The starting design is a nanobody that rests its CDR2 and CDR3 loops against a MIP18 family-like domain-containing protein from Hyphomicrobiales.

Target sequence: MREAFQQAEVIERIRQQLSSVIDPEIGRGIVEMGLIYLIEAGPAGDVHIMMTTTTKGCPASAFLADAVRACAGSVIGVTNVDVELTYDPPWNPSMMAP

Starting design: EVQLVESGGRLVRTGGSLRLSCAASGYTISLYATGWFRQAPGKEREVVAAINGYVDRTWYADSVKGRFTISRDNAKNTVYLQMNSLKPEDTAVYYCARARRRDTSYAFYGLYDYWGQGTQVTVSS

Computed backbone of the complex, before any changes:
């Protein structure tokens, strides 16, 4: 229970940091756009993030993945970050924050 | 209007199986994590299982791992809890709830802002 609470705190901090990452094609924050599908944190500070882009083959996808990795890695308690791009499910506009 | 309606709770024997359903309306279940909770008389409500909305990532309380399975059917806008090898200590009112935040793995311990009415599960010796 205590480990899960600490992991939830790390995940929340990661989400807060990711709010500053902007999709260069749309000009909006990737968290606001719903591009972050999953943030997981293990007890050793190992982080896995599943994310998408608005279209498969987006030229900015590698840049965004690298930005997410760097941003999450800056959070205290994080020891490594694995970023996975996925298009299953494909993104759609209903995923954006209201 | 966001609504969650649980069904399927009933009396079963120790060792039996039961499937609970959580029918959601007013929102799309694939956009939020969903959790199953339970509350036994005189005890605090506890999280049992959770499923991420976007991907099929699941979490379980240690007391139910290997026995319970959470799943979803996006076409029916419904989340399920398959309960196997039931024990008397699983007796409780079971609730489903929608997580406040989208796309987070910590939904197992996150904040939930909409709750169903609950369905009673009773496991007899």
């Amino acid at each position: 229970m205590r480990e899960a609470f600490q992991q939830a705190e790390v995940i929340e901090r990661i989400r807060q940091q990711l709010s500053s990452v902007i999709d260069p094609e749309i000009g909006r924050g990737i968290v606001e756009m719903g591009l972050i599908y999953l943030i997981e944190a293990g007890p050793a500070g190992d982080v896995h993030i599943m994310m998408t882009t608005t279209t498969k083959g987006c030229p900015a996808s590698a840049f965004l993945a690298d930005a997410v990795r760097a941003c999450a890695g800056s959070v205290i308690g994080v020891t490594n970050v694995d970023v996975e791009l996925t298009y299953d499910p494909p993104w759609n506009p209903s995923m954006m924050a209201p | 209007e966001v609504q969650l309606v649980e069904s399927g709770g009933r009396l079963v024997r120790t060792g039996g199986s039961l499937r609970l359903s959580c029918a959601a309306s007013g929102y799309t279940i694939s956009l939020y994590a969903t959790g199953w909770f339970r509350q036994a008389p005189g005890k605090e409500r506890e999280v049992v299982a959770a499923i991420n909305g976007y991907v099929d990532r699941t979490w379980y309380a240690d007391s139910v791992k290997g026995r319970f399975t959470i799943s979803r059917d996006n076409a029916k806008n419904t989340v399920y809890l398959q309960m196997n090898s039931l024990k008397p200590e699983d007796t409780a009112v079971y609730y489903c709830a929608r997580a406040r935040r989208r796309d987070t793995s910590y939904a197992f311990y996150g904040l939930y802002d909409y709750w169903g009415q609950g369905t009673q599960v009773t496991v007899s010796s």

Numbering is sequential along each chain, not by an antibody scheme. In CDR2, Tyr54, Val55, Arg57 and Trp59 cover a patch around target Tyr37 and Leu38, with Arg57 salt-bridged to target Glu40. In CDR3, Arg101 meets target Glu12 and Arg15, Arg102 and Ser105 hydrogen-bond to the target's backbone, and Tyr109 lies on target Met1. All structures and binding effects here are computed estimates that await experimental confirmation.

## Design 1: Y54D and V55M

The binder bearing Y54D and V55M is predicted to engage the target less tightly than the starting design. Tyr54 covered target Tyr37 and Met95, and Val55 covered target Tyr37, Leu38 and Met50. The variant cannot be placed reliably, but charge or extra length may suit this greasy patch poorly. Neither edit is kept.

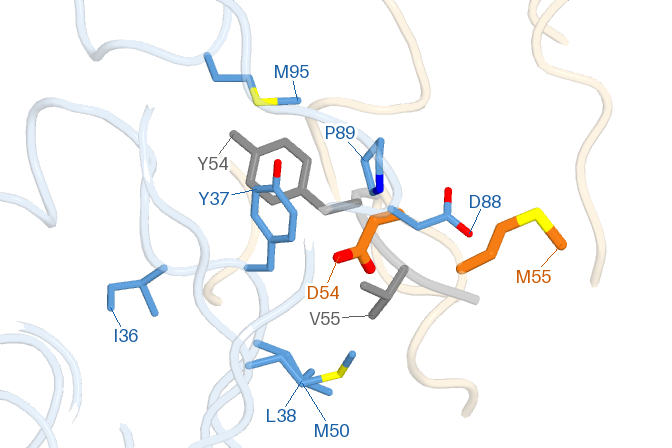
Y54D and V55M are laid onto the earlier pose, with old side chains gray, new ones orange and target residues, including Tyr37, Leu38 and Met95, blue. The close-ups each come from a single predicted structure, whose polar contacts are dashed; a bond that most other predictions lack is treated as absent in the text.

## Design 2: R101Y and T104D

For R101Y with T104D, predicted affinity shows no real departure from the start. Arg101 paired with target Glu12 but sat near the like charge of target Arg15. Tyr101 stays against that arginine and sheds both attraction and repulsion, which may cancel. Position 104, previously free, only grazes the same arginine. The start remains the best design so far.

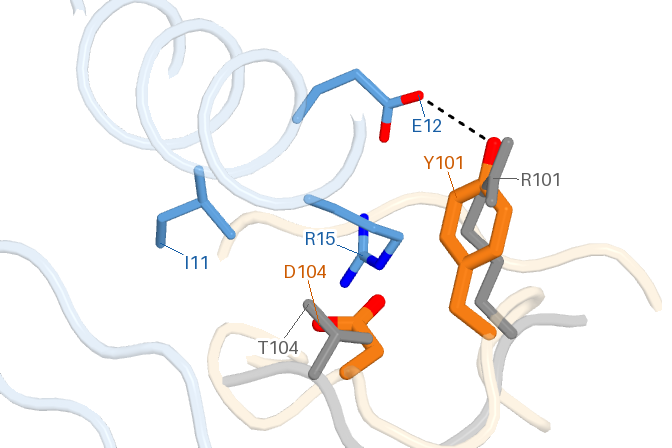
R101Y and T104D are shown with target Ile11, Glu12 and Arg15.

## Design 3: Y54E and Y106A

Y54E and Y106A make predicted binding weaker, and are dropped. No trustworthy pose emerges. Tyr106 had no stable contact to lose, so suspicion falls on putting a carboxylate where Tyr54 met target Tyr37 and Met95, though the pair cannot be separated.

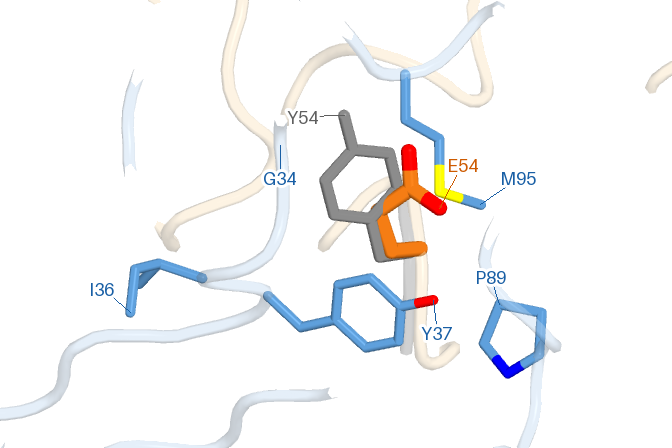
Y54E is shown with target Tyr37, Pro89 and Met95.

## Design 4: Y54I

Edited by Y54I, the binder is expected to bind more strongly. Ile54 keeps the contact with target Tyr37 and trades target Met95 for Pro89, suggesting that a compact hydrophobic side chain fits better than a ring. Elsewhere, binder Tyr109 gains target Gln7, while binder Ser105 loosens from target Leu38 and Ile39. This becomes the best design so far.

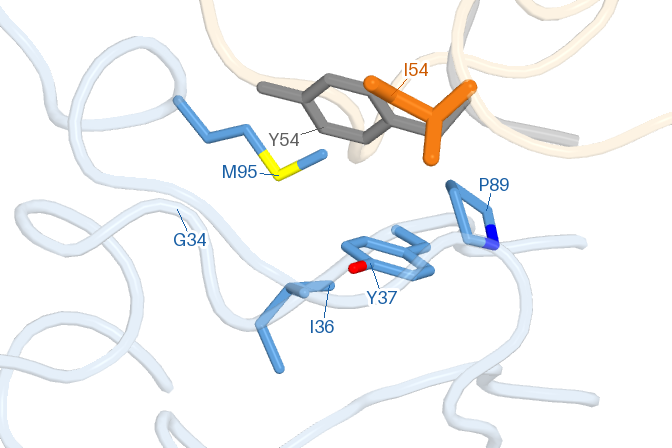
Y54I is shown with target Tyr37, Pro89 and Met95.

## Design 5: R101S and S105D

If R101S and S105D are introduced, the computed verdict is essentially no change. Ser101 gives up both the salt bridge to target Glu12 and the uneasy closeness to target Arg15, again perhaps an even trade. Position 105 touches the target only lightly before and after. Neither edit is kept.

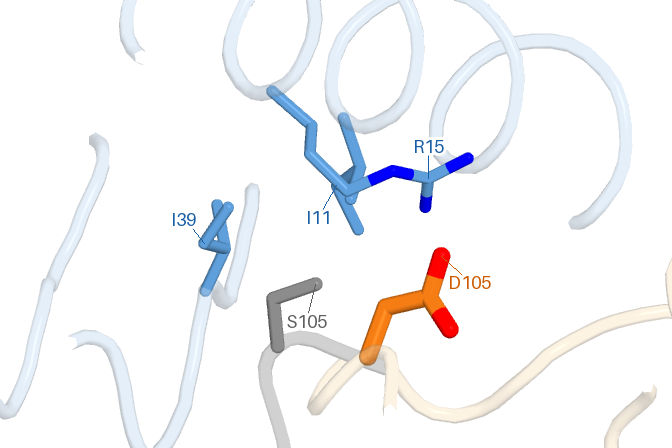
S105D is shown near target Arg15 and Ile39, with the old binder laid onto the new pose.

## Design 6: V55F

The takeaway for V55F is that predicted binding deteriorates sharply. Val55 nestled against target Tyr37, Leu38 and Met50, whereas the variant finds no dependable pose. Phenylalanine is also hydrophobic, so its bulk is the likely problem. Valine stays.

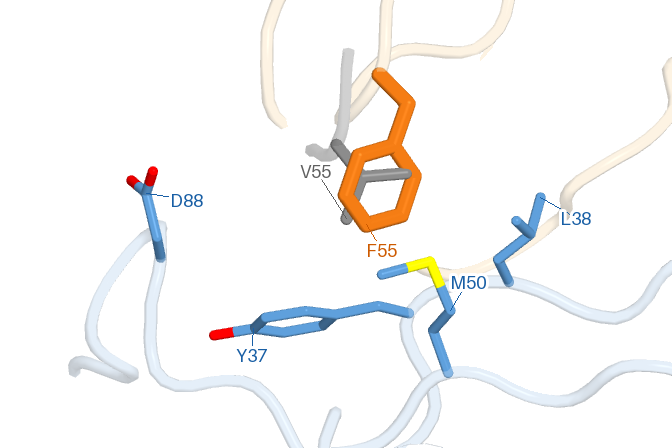
V55F is shown with target Tyr37, Leu38 and Met50.

## Design 7: L31S

The binder bearing L31S is predicted to engage the target about as tightly as the best design so far. Leu31, in CDR1, only brushed target Ser94 and Met95, and serine makes no lasting contact. Binder Tyr106 and Tyr109 also lose contacts, at no apparent cost. The edit is not kept.

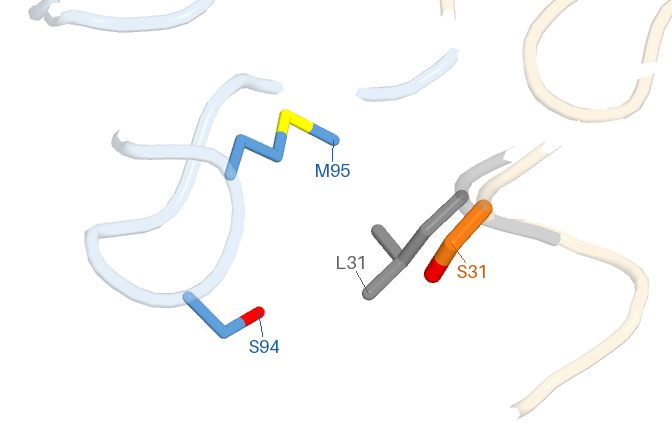
L31S is shown with target Ser94 and Met95.

## Design 8: T104I

For T104I, computed affinity stays about level. Thr104 skimmed target Ile36, Tyr37 and Leu38, while isoleucine settles on nothing, so its greasy surface probably goes unused. On the target's first helix, binder Phe108 gains contacts as Tyr109 loses some. Threonine stays.

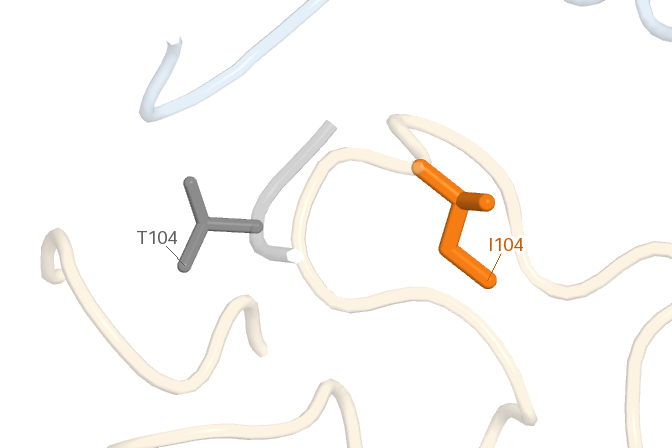
T104I is shown with the old binder laid onto the new pose and no target residue near enough to draw.

## Design 9: R57P and Y109I

R57P and Y109I make predicted binding much weaker, and are dropped. Arg57 lay on target Leu38 and paired with target Glu40, while Tyr109 covered target Ala4, Gln7 and Ala8. The new pose is uncertain. Proline cannot form the salt bridge and may distort CDR2, but either edit could contribute.

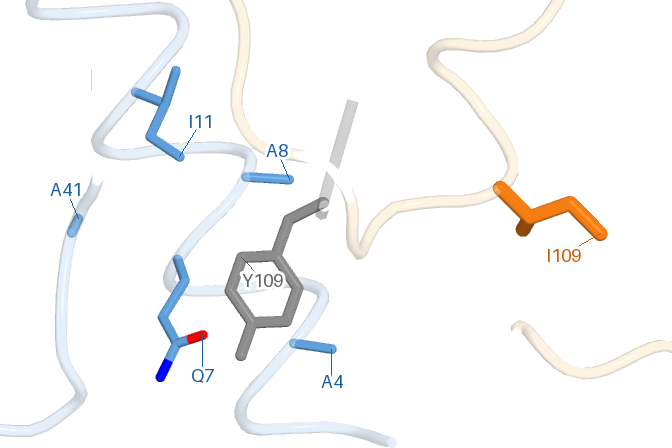
Y109I is laid onto the earlier pose beside target Ala4, Gln7 and Ala8.

## Design 10: W59K and Y109V

Edited by W59K and Y109V, the binder is expected to bind about as strongly. Trp59 lay against target Leu38 and hydrogen-bonded to target Glu40; Lys59 salt-bridges to that glutamate instead. Val109 lets go of the target's first helix, where binder Phe108 gains a contact. Tyr109 thus looks replaceable, hinting that proline was the previous design's main problem. Neither edit is kept.

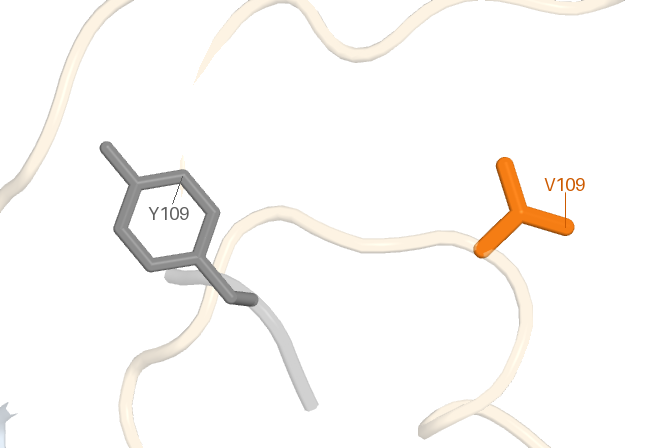
Y109V is shown with the old binder laid onto the new pose and no target residue within drawing range.

## Design 11: W59R

If W59R is introduced, the computed verdict is no appreciable change. Arginine gives up tryptophan's contacts with target Leu38 and Glu40 and merely grazes target Ala41, so those contacts probably contribute little. The edit is set aside.

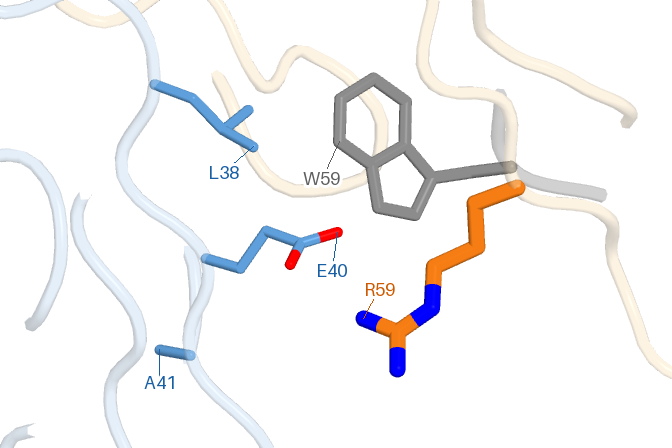
W59R is shown with target Leu38, Glu40 and Ala41.

## Design 12: S105L and F108P

The takeaway for S105L with F108P is that predicted binding improves. Phe108 had no stable contact, but in a shifted pose Pro108 sits on target Ala4, Phe5 and Ala8. Leu105, like the serine, scarcely reaches the target. Binder Tyr106 moves from target Glu12 to Ala4, and binder Arg102 loses its bond to target Ser94. Proline may stiffen CDR3 and fit against the helix, though its effect is not isolated. Both edits join Y54I in the best design so far.

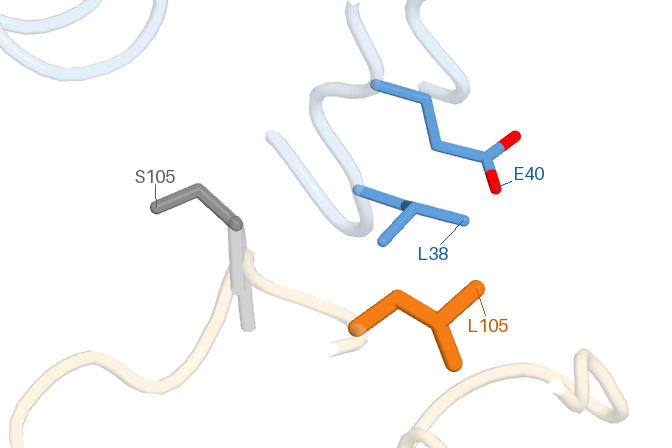
S105L is shown near target Leu38 and Glu40, with the old binder laid onto the new pose.

## Design 13: I54E

The binder bearing I54E is predicted to engage the target far less tightly than the best design so far. Ile54 rested on target Tyr37 and Pro89, and the glutamate variant has no convincing placement. This lone edit supports the inference that an acid is costly to bury here. Isoleucine stays.

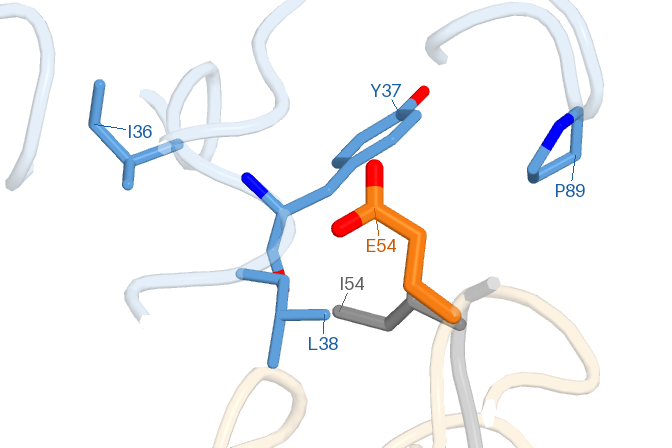
I54E is laid onto the earlier pose beside target Tyr37 and Pro89.

## Design 14: V55D

For V55D, computed affinity declines steeply. Valine's seat on target Tyr37, Leu38 and Met50 gives way to an unresolved pose. Aspartate is similar in size, so the likely penalty is stripping water from a charge on a nonpolar surface. The edit is dropped.

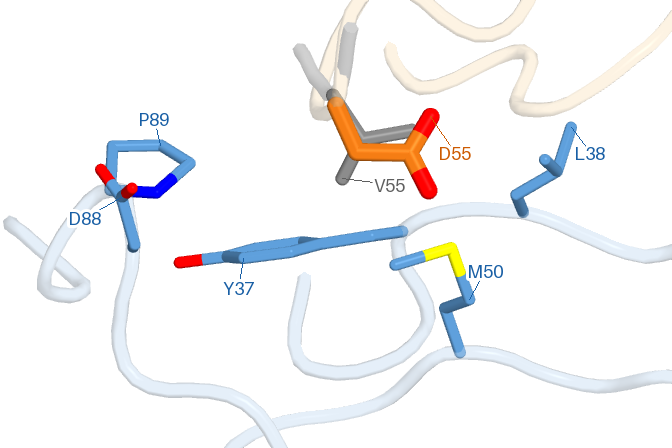
V55D is laid onto the earlier pose beside target Tyr37, Leu38 and Met50.

## Design 15: V55I

V55I makes predicted binding weaker. Isoleucine meets target Tyr37, Leu38 and Met50 just as valine does, so these contacts do not explain the result. Binder Asp103 gains target Ile39, but binder Asn52 loses its packing on target Leu38, perhaps because one extra carbon crowds CDR2. Valine stays.

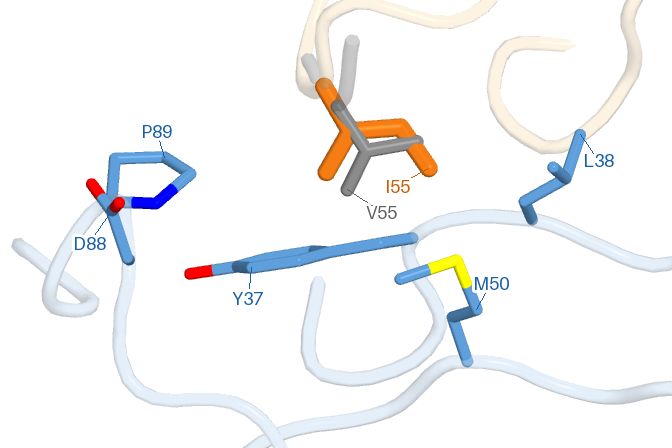
V55I is shown with target Tyr37, Leu38 and Met50.

## Design 16: R102M and D103S

Edited by R102M and D103S, the binder is expected to bind less strongly. Position 102 makes only glancing contact either way. Asp103, however, had a salt bridge to target Arg15 and a backbone-to-backbone hydrogen bond with target Ile39, and serine holds neither. The pose shifts, and binder Arg101 leaves target Glu12 and Arg15. Losing the aspartate is a plausible but unproven cause. Both edits are dropped.

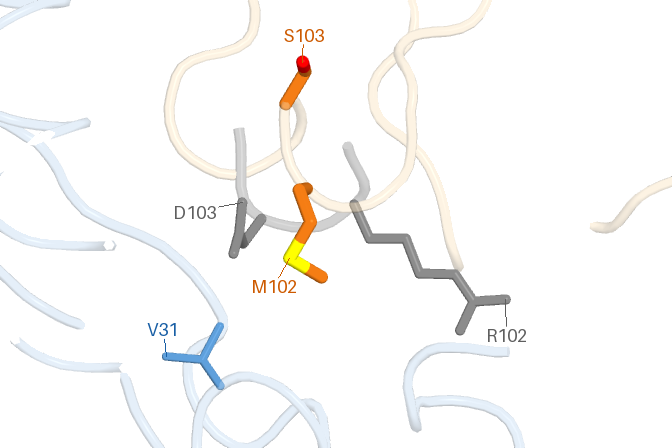
R102M and D103S are shown near target Val31, with the old binder laid onto the new pose.

## Design 17: R57K and R101Y

If R57K and R101Y are introduced, the computed verdict is a large improvement. Lys57 keeps the salt bridge to target Glu40 and now leans on that residue instead of target Leu38. Tyr101 replaces the salt bridge to target Glu12 with a hydrogen bond and lies on target Arg15 without repulsion. Binder Asp103 shifts its packing from target Ile36 to Leu38 and Ile39.

Relieving repulsion may help, but R101Y brought no gain alongside T104D earlier, so neither edit can take sole credit. Both are carried forward.

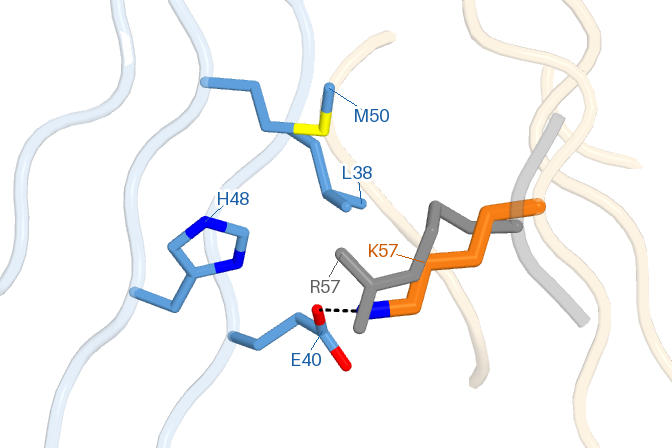
R57K is shown with target Leu38, Glu40, His48 and Met50.

## Design 18: N52S and Y106N

The takeaway for N52S with Y106N is that predicted binding deteriorates greatly. Asn52 hydrogen-bonded to the backbone of target Tyr37 and pressed on target Leu38, which serine only brushes. Tyr106 hydrogen-bonded to target Gln7, while asparagine holds nothing. Binder Asp103 and Pro108 also lose some packing. Both replacements may be too short to reach their partners, and neither is kept.

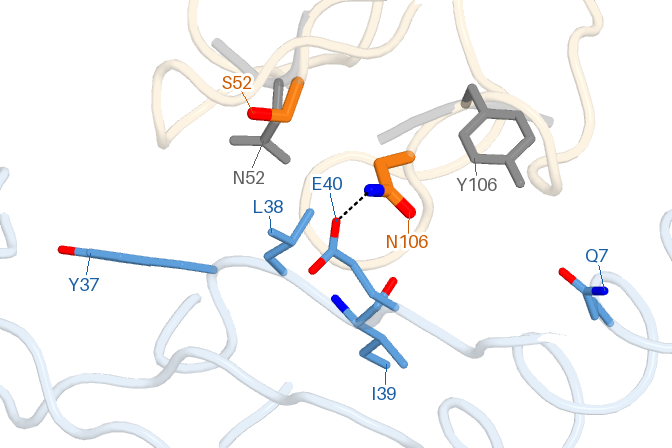
N52S and Y106N are shown with target Gln7, Tyr37 and Leu38.

## What the predictions favor

The best design overall is design 17, which carries Y54I, R57K, R101Y, S105L and F108P and is predicted to bind far better than the start.

Final design: EVQLVESGGRLVRTGGSLRLSCAASGYTISLYATGWFRQAPGKEREVVAAINGIVDKTWYADSVKGRFTISRDNAKNTVYLQMNSLKPEDTAVYYCARARYRDTLYAPYGLYDYWGQGTQVTVSS

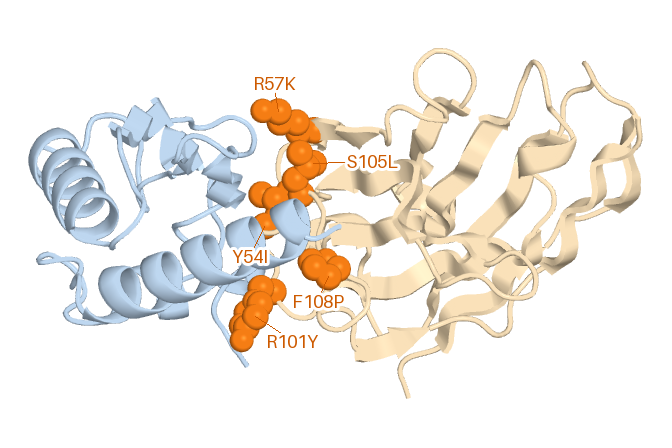
The final complex shows the target in pale blue, the binder in pale orange and side chains that differ from the start as orange spheres.

In CDR2, the predictions favor closely fitted hydrophobic side chains: isoleucine at 54 against target Tyr37 and Pro89, and valine at 55 against target Tyr37, Leu38 and Met50. These preferences have the firmest support, because single edits isolate them. Beside them, paired edits point to Asn52 for bonding to the target's backbone and a positive residue at 57, here lysine, for target Glu40.

In CDR3, where the evidence also comes from paired edits, the favored arrangement has Asp103 opposite target Arg15, an uncharged Tyr101 spanning target Glu12 and Arg15, Tyr106 reaching target Gln7, and Pro108 on the target's first helix. Binder positions 31, 59, 104 and probably 109 appear more forgiving.

The predictions argue against acids at binder positions 54 and 55 and against side chains larger than valine at 55. More tentatively, they warn against proline at 57 and against trimming the polar side chains at 52, 103 and 106.